# Side-chain choices for a minibinder against a DUF6922 protein

The target is a DUF6922 domain-containing protein from Cyclobacteriaceae, and the sequence used may be a single domain of it.

Target sequence: MLNKLSNRLFWDVNPQSLDAEKDIAFIIARVVERGTLEEWKLIVAEYGIAKIVRVAKELKSLDIKAANFLAQISDTPITEFKCYNIKQSNPRHWIY

Its binding site is mostly helical, with nonpolar side chains set among charged and polar ones. The binder is an 82-residue miniprotein.

Starting design: QSPQEIKRIFMNALKNRSIGGVAEATMLFAEQIGVYEHRAKKEKDKKEKKRLLEEAEALRKVLEEMLERFAQLLAEVDEANN

In silico complex, binder last:
């Protein structure tokens, strides 16, 4: 799985140092934020959507667009995502 | 951003096979829906409130259609890779 992900997703690390289980949160965030459909399918095949969402919900730094996408596809309230709750305590442009 | 422009952004993201693009377009739909719903909650005129809620619902249906198209494209990728 990892050797099929683009090196451009992991510009700041040695890709050979990544572990699919130890670095699951890092990999999920990068693929959902910057990946292709093919890369998305690779992590879905590896982890399953349920595990992806469980891990993503705990991420404080996840891009809110990525969190919203995951919430929509899994029918999970966006309020369950920690990155949303942090942004909500510091509102900016969530409502125009 | 008009609903047609957001739909174009979504469809372009699918054409380009970009998850980030799909996520961006999905968020733009959610933002516009939120604007209509927020305005409707504050609106005192029954006719205008109904119009605003209808606009939000129309956008929700478009978003549902786009997400279904996304799921269809994912299934097609599996078949092409076999």
């Amino acid at each position: 799985m990892l050797n099929k992900l683009s090196n451009r997703l992991f510009w700041d690390v040695n890709p050979q140092s990544l572990d699919a289980e130890k670095d699951i949160a890092f990999i999920i965030a990068r693929v959902v934020e910057r990946g292709t459909l093919e890369e998305w399918k690779l992590i879905v095949a590896e982890y399953g959507i349920a595990k992806i969402v469980r891990v993503a919900k705990e991420l404080k730094s996840l891009d809110i667009k990525a969190a919203n996408f995951l919430a929509q596809i899994s029918d999970t309230p966006i309020t369950e995502f920690k990155c949303y709750n942090i942004k909500q305590s510091n509102p900016r442009h969530w409502i125009y | 951003q008009s609903p047609q422009e957001i739909k174009r952004i979504f469809m372009n993201a699918l054409k380009n096979r970009s998850i980030g693009g799909v996520a961006e377009a999905t968020m733009l739909f959610a933002e516009q829906i939120g604007v209509y719903e927020h305005r409707a909650k504050k609106e005192k005129d029954k006719k205008e409130k109904k119009r605003l809620l209808e606009e939000a619902e129309a956008l929700r249906k478009v978003l549902e259609e786009m997400l279904e198209r996304f799921a269809q494209l994912l299934a097609e990728v599996d078949e092409a890779n076999n």

The target offers Val32, Leu37, Trp40 and Phe69 for hydrophobic packing, loop backbone at Gly35, charges at Glu38 and Lys41, and a helical face bearing Ile64, Lys65, Asn68 and Gln72. The binder meets them with its second and third helices and adjoining loops. All structures and binding outcomes here come from a structure prediction model, not from measurement.

## Arg17Trp/Ile19Val

How does Arg17Trp/Ile19Val compare with the starting design?

It ranks far lower and is set aside. In the starting design, loop residue Arg17 forms a salt bridge with target Glu38 and a backbone hydrogen bond with target Leu37, while Ile19 on helix 2 nestles against target Val32, Gly35, Leu37 and Trp40. Tryptophan removes the charge and valine shortens the nonpolar side chain. Either could matter, but the model cannot place the mutant reliably.

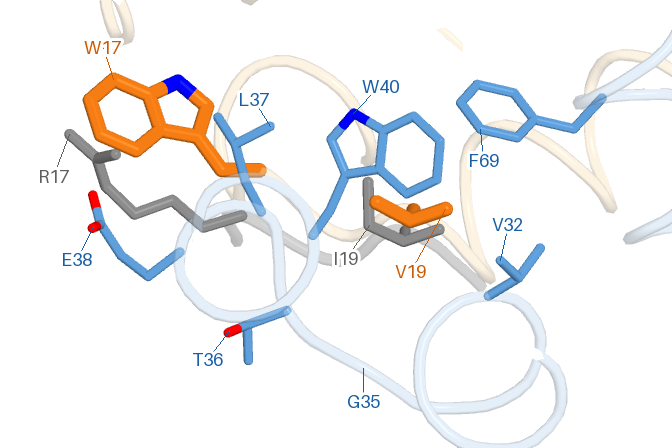
Arg17Trp and Ile19Val, with old side chains in gray, new ones in orange, and target residues including Val32, Leu37, Glu38 and Trp40 in blue. Each close-up shows one of several predicted models, with close polar atoms joined by dashes; a bond that most other predictions lack is treated as absent in the text.

## Ala23Tyr/Leu63Tyr

What do the two tyrosines of Ala23Tyr/Leu63Tyr do?

Predicted affinity is far lower, so the starting design stays. Binder Ala23 on helix 2 fits against target Lys65 and Phe69, and binder Leu63 on helix 3 only grazes target Gln72. A large ring may not fit where a methyl group sat, though the mutant yields no dependable structure in which to check this.

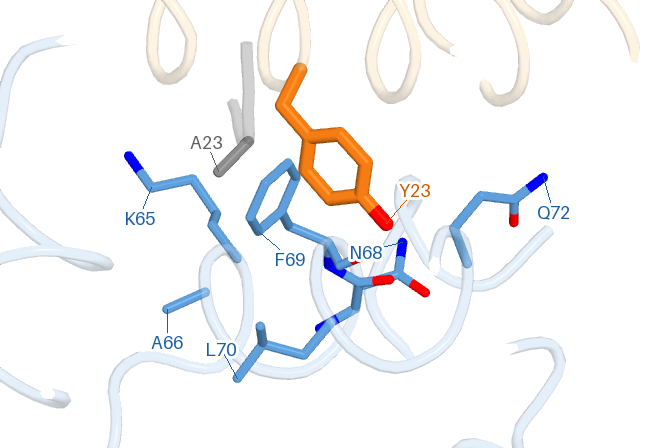
Ala23Tyr beside target residues including Lys65, Asn68, Phe69 and Gln72.

## Gly20Val/Thr26Ser/Met27Tyr

Where does Gly20Val/Thr26Ser/Met27Tyr, all on helix 2, place the binder?

It comes out behind in the prediction and is dropped. Originally, binder Gly20 skims target Val32, Glu33 and Gly35, Thr26 rests on target Gln72, and Met27 lies across target Ile64, Lys65 and Asn68. The mutant's binding geometry is uncertain, and this comparison cannot separate the added bulk at 20 and 27 from the lost methyl group at 26.

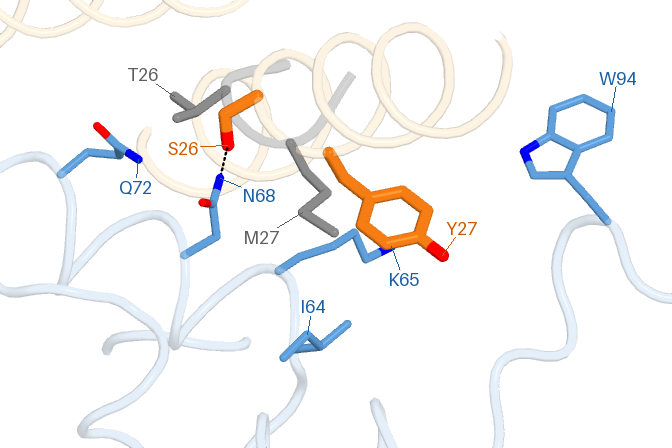
Thr26Ser and Met27Tyr with target Ile64, Lys65, Asn68, Gln72 and Trp94.

## Met27Tyr

What happens with Met27Tyr alone?

Predicted affinity is far higher, and this becomes the best design so far. Tyrosine covers the same target residues as methionine, Ile64, Lys65 and Asn68, while binder Ala23 loses its contact with target Lys65. A broad, rigid ring plausibly covers this helical face better than a flexible chain does. The preceding mutant's setback therefore seems to involve Gly20Val, Thr26Ser or both.

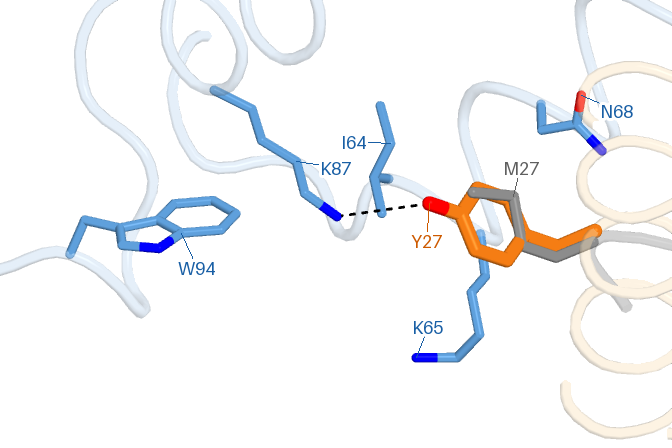
Met27Tyr with target Ile64, Lys65, Asn68, Lys87 and Trp94.

## Tyr27Ser

How does Tyr27Ser, which keeps a hydroxyl group without the ring, fare?

By the model it is much less likely to bind, so Tyr27 stays. Serine gains a hydrogen bond to target Asn68 and still touches target Lys65, but no longer reaches target Ile64. The new bond apparently cannot make up for the lost nonpolar coverage.

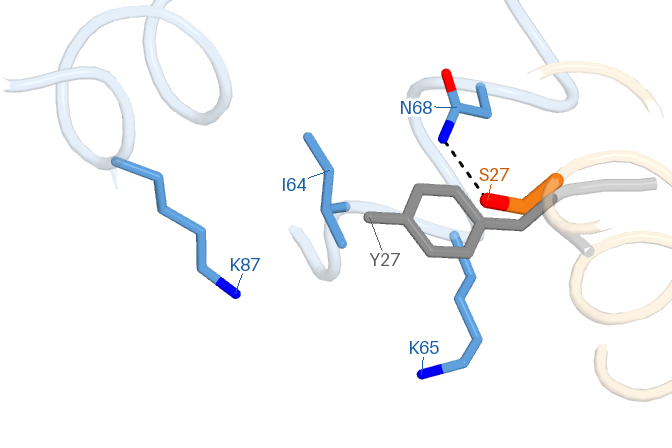
Tyr27Ser with target Ile64, Lys65, Asn68 and Lys87.

## Leu73Ile/Glu79Ala

What is the effect of Leu73Ile/Glu79Ala?

The mutant ranks higher, and both mutations are carried forward. On helix 3, Leu73 lay against target Leu37, which isoleucine only brushes. Binder position 79, in the terminal loop, has no lasting target contact as either glutamate or alanine. These contacts do not explain the gain, and neither mutation can be credited alone.

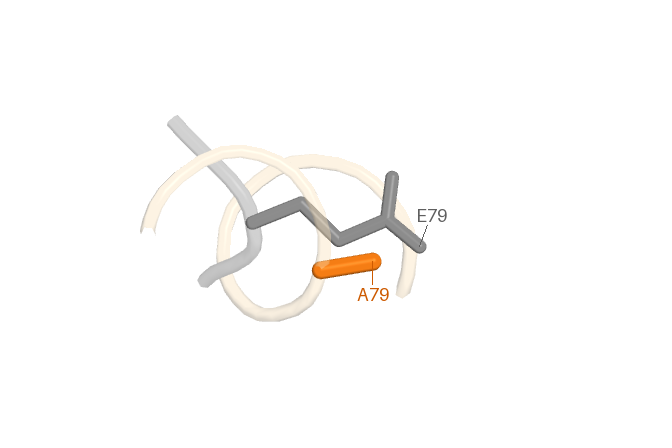
Glu79Ala, with no target residue near enough to be drawn.

## Thr26Gln/Val77Glu

Which way does Thr26Gln/Val77Glu move the prediction?

It falls far behind the best design so far and is discarded. Binder position 26 trades target Gln72 for Phe69. In the binder's terminal loop, Glu77 forms a salt bridge with target Lys41, which valine scarcely reached. However, binder Leu74 loses its packing with target Trp40 and its backbone hydrogen bond to Lys41, and binder Arg17 now sits near that lysine's like charge. These disturbances may outweigh the new ion pair.

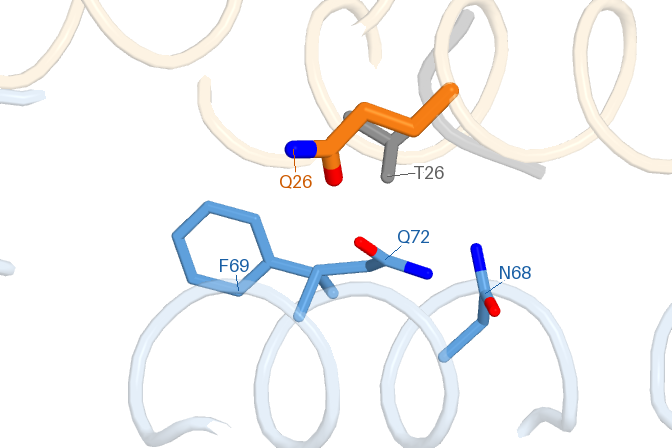
Thr26Gln with target Asn68, Phe69 and Gln72.

## Gly20Arg/Glu24Asp/Thr26Tyr

What follows from changing helix 2 with Gly20Arg/Glu24Asp/Thr26Tyr?

Predicted affinity drops sharply, and none of the three is kept. Arg20 skims target Glu33 and Gly35 but loses glycine's faint contact with Val32. Asp24 forms a salt bridge with target Lys65, where glutamate simply packed. Tyr26 retains target Gln72 and adds Phe69 and a backbone hydrogen bond to Asn68. Binder Leu67 and Phe70 also gain packing, so the contacts do not account for the decline.

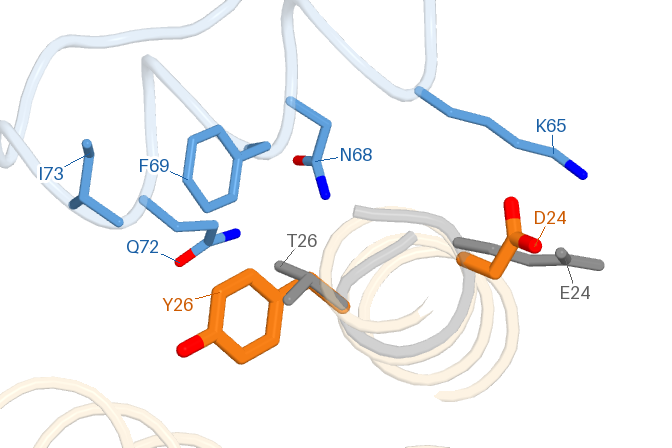
Glu24Asp and Thr26Tyr with target Lys65, Asn68, Phe69, Gln72 and Ile73.

## Glu24Ser/Leu74Tyr/Asp78Ala

How does Glu24Ser/Leu74Tyr/Asp78Ala rank?

It ranks far lower and is not retained. Ser24 still touches target Lys65, and binder Asp78 has no persistent contact to lose in the best design so far. The clearest change is on helix 3, where Leu74 packed against target Leu37, Trp40 and Lys41. Tyrosine reaches target Val44 but gives up Leu37 and the backbone hydrogen bond to Lys41, a plausible but unisolated cause.

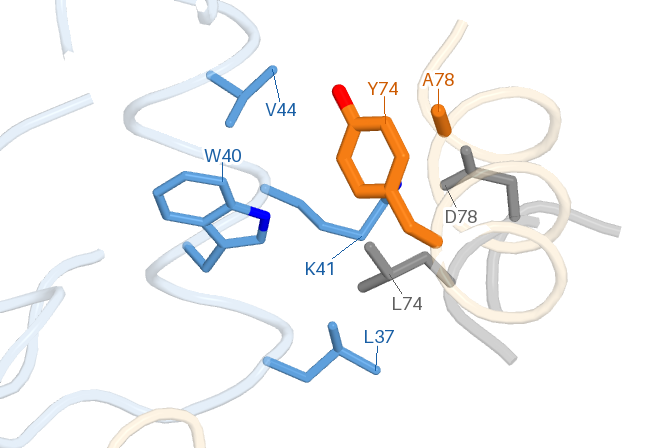
Leu74Tyr and Asp78Ala with target Leu37, Trp40, Lys41 and Val44.

## Ile19Val

What does Ile19Val do by itself?

Predicted affinity is about the same, and Ile19 remains. Valine keeps the backbone hydrogen bond with target Gly35 and isoleucine's packing partners, adding target Thr36 and Phe69. This tolerance points to Arg17Trp as the likelier problem in the first mutant, although the surrounding design has since changed.

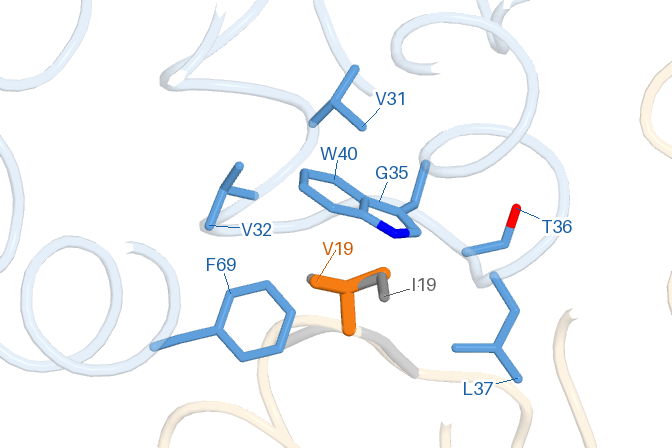
Ile19Val among target residues including Val32, Gly35, Leu37, Trp40 and Phe69.

## Arg17Met

How does the design respond to Arg17Met?

It becomes much less likely to bind, by the model, and Arg17 is retained. Methionine preserves both the backbone hydrogen bond and the packing with target Leu37, but loses the salt bridge and packing with target Glu38. Since this is the only mutation, pairing a positive charge with Glu38 appears important.

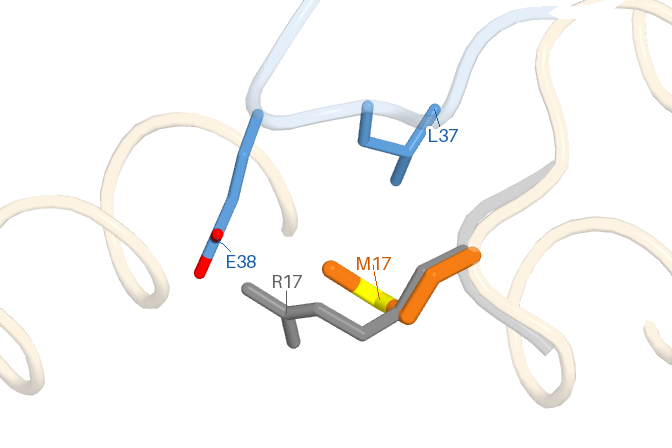
Arg17Met with target Leu37 and Glu38.

## His38Gln

What comes of His38Gln, farther along helix 2?

The prediction is essentially level, and the mutation is not adopted. Neither histidine nor glutamine holds a consistent contact with the target, which probably explains why the exchange matters so little.

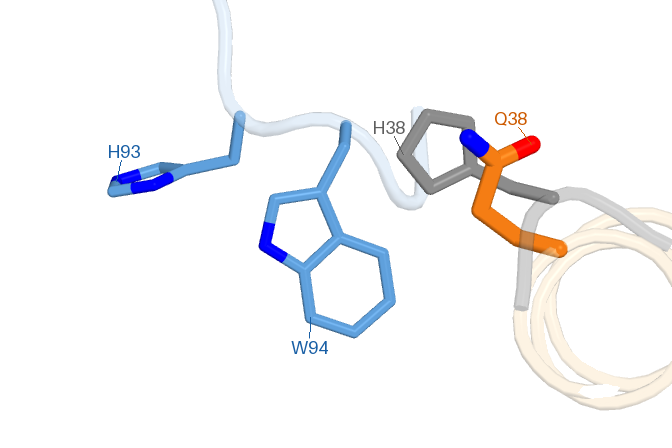
His38Gln with target His93 and Trp94.

## Tyr27Phe/Gly34Met/Leu74Tyr

Where does Tyr27Phe/Gly34Met/Leu74Tyr land?

It comes out far behind in the prediction and is set aside. Phe27 keeps tyrosine's contacts with target Ile64, Lys65 and Asn68, while Met34 on helix 2 loses glycine's slight touch on target Ile95. Tyr74 packs only against target Lys41, losing Leu37, Trp40 and the backbone hydrogen bond. Suspicion again falls on Leu74Tyr, though the other mutations may contribute.

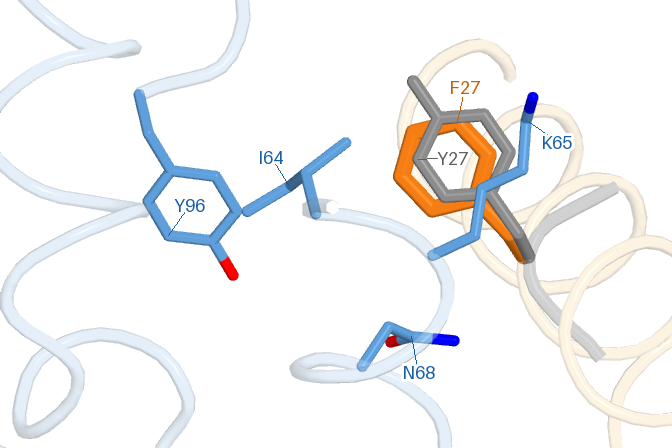
Tyr27Phe with target Ile64, Lys65, Asn68 and Tyr96.

## Val35Trp/His38Thr

What results from Val35Trp/His38Thr?

The ranking hardly moves, so the best design so far stands. Binder Val35 has no regular partner on the target, and even tryptophan only grazes target Tyr96. Binder position 38 stays unengaged as threonine. This stretch of helix 2 seems peripheral to the interface.

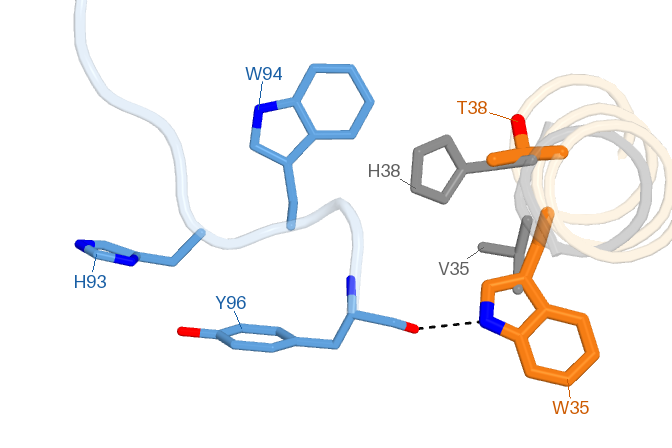
Val35Trp and His38Thr with target His93, Trp94 and Tyr96.

## Gly20Asp/Leu63Tyr

How does Gly20Asp/Leu63Tyr compare with the best design so far?

Its predicted affinity is far lower, and both mutations are dropped. Asp20 lightly touches target Glu33 and Gly35, and Tyr63, like leucine, just reaches target Gln72. Elsewhere, binder Thr26 loses target Gln72, and binder Leu74 loses its hydrogen bond to target Lys41. Charge repulsion from Glu33 is possible, but mutants with valine or arginine at 20 also fell behind, so limited room is the more consistent inference.

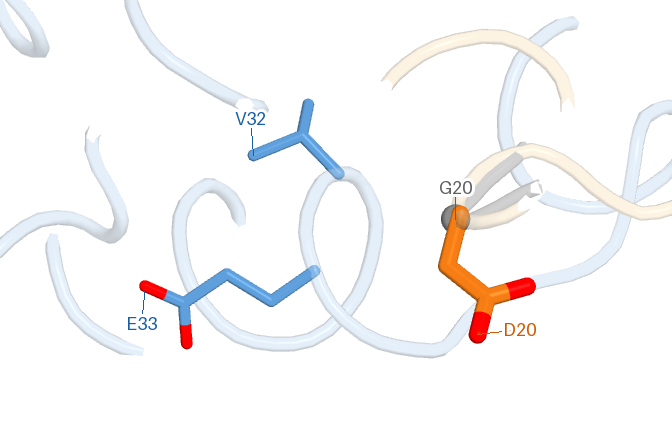
Gly20Asp with target Val32 and Glu33.

## Arg17Thr/Ala23Gly/Glu24His

What does the model make of Arg17Thr/Ala23Gly/Glu24His?

It ranks the mutant far lower, and nothing is carried forward. The replaced side chains had engaged target Leu37 and Glu38 (Arg17), Phe69 (Ala23) and Lys65 (Glu24). No trustworthy bound arrangement emerges. Losing arginine's charge is a likely factor, given Arg17Met, and glycine may also loosen helix 2.

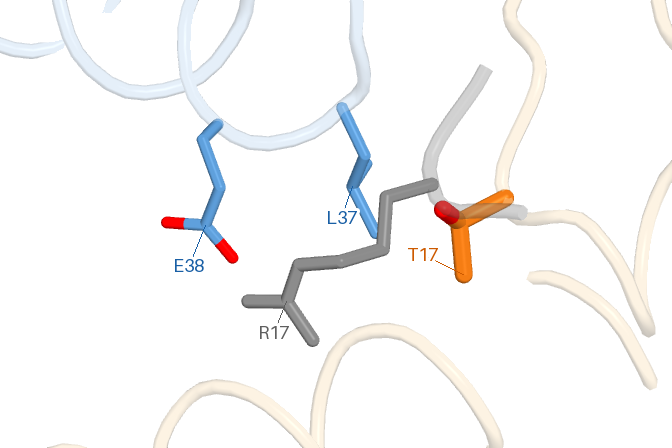
Arg17Thr with target Leu37 and Glu38.

## Ile19Leu/Val35Glu/Ile73Thr

How does Ile19Leu/Val35Glu/Ile73Thr fare?

It comes out ahead in the prediction, and all three mutations are kept. Leu19 holds the backbone hydrogen bond with target Gly35 and the packing with Val32, Leu37 and Trp40, while trading packing on Gly35 for Phe69. Binder Glu35 makes no sustained contact, and Thr73, like isoleucine, only brushes target Leu37. Leucine may suit the hydrophobic patch better, but no mutant isolates it, and valine also reached Phe69 without a gain.

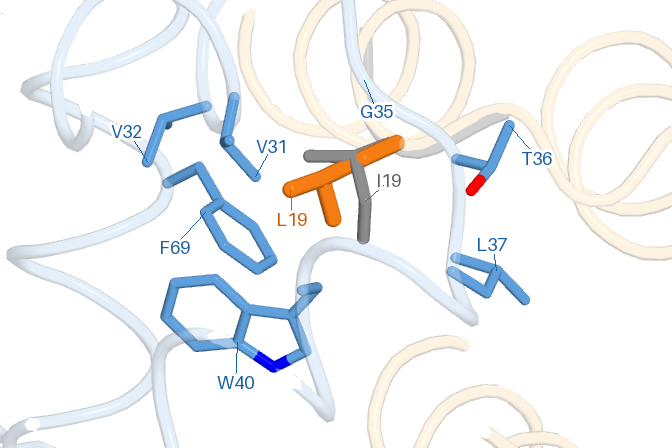
Ile19Leu among target residues including Val32, Gly35, Leu37, Trp40 and Phe69.

## Ile19Leu/Met27Tyr/Val35Glu/Leu73Thr/Glu79Ala

The best design overall carries these five mutations. It ranks far higher than the starting design, and its interface is predicted with confidence.

Final design: QSPQEIKRIFMNALKNRSLGGVAEATYLFAEQIGEYEHRAKKEKDKKEKKRLLEEAEALRKVLEEMLERFAQTLAEVDAANN

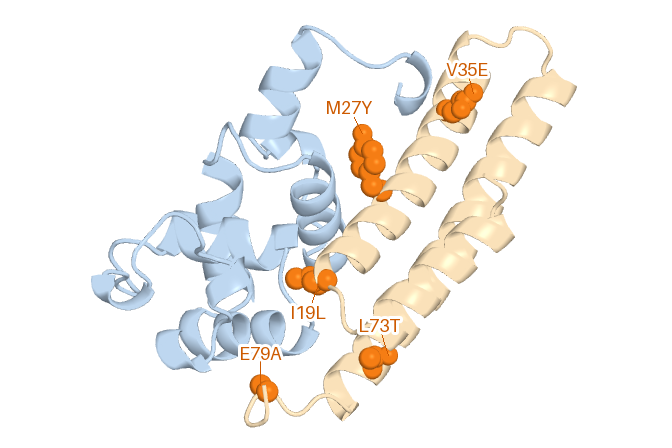
The whole final complex, with the target in pale blue, the binder in pale orange, and side chains that differ from the start as orange spheres.

## What this target wants from a binder

The predictions favor a broad aromatic side chain at binder position 27, lying across target Ile64, Lys65 and Asn68, where tyrosine far outranks methionine and serine. They also favor arginine at 17, paired with target Glu38. Both preferences rest on single mutations.

Binder position 19 suits a branched aliphatic residue that packs against target Val32, Leu37 and Trp40 while its backbone bonds to Gly35. Leucine appears preferable to tyrosine at 74, where it spans target Leu37, Trp40 and Lys41. Binder Val22, Ala23 and Phe70 gather around target Phe69, while Glu24 and Thr26 meet target Lys65 and Gln72, respectively. The binder's terminal loop adds packing through Val77, Ala79 and Asn82, and its positions 35 and 38 tolerate the substitutions tried.

The predictions argue against removing the charge at 17 or shrinking 27 to serine. With less certainty, because the mutations came in groups, they disfavor replacing binder Gly20, Ala23, Glu24, Thr26, Leu63 or Leu74. An added hydrogen bond or salt bridge does not ensure higher predicted affinity here, especially when nonpolar packing is lost along with it.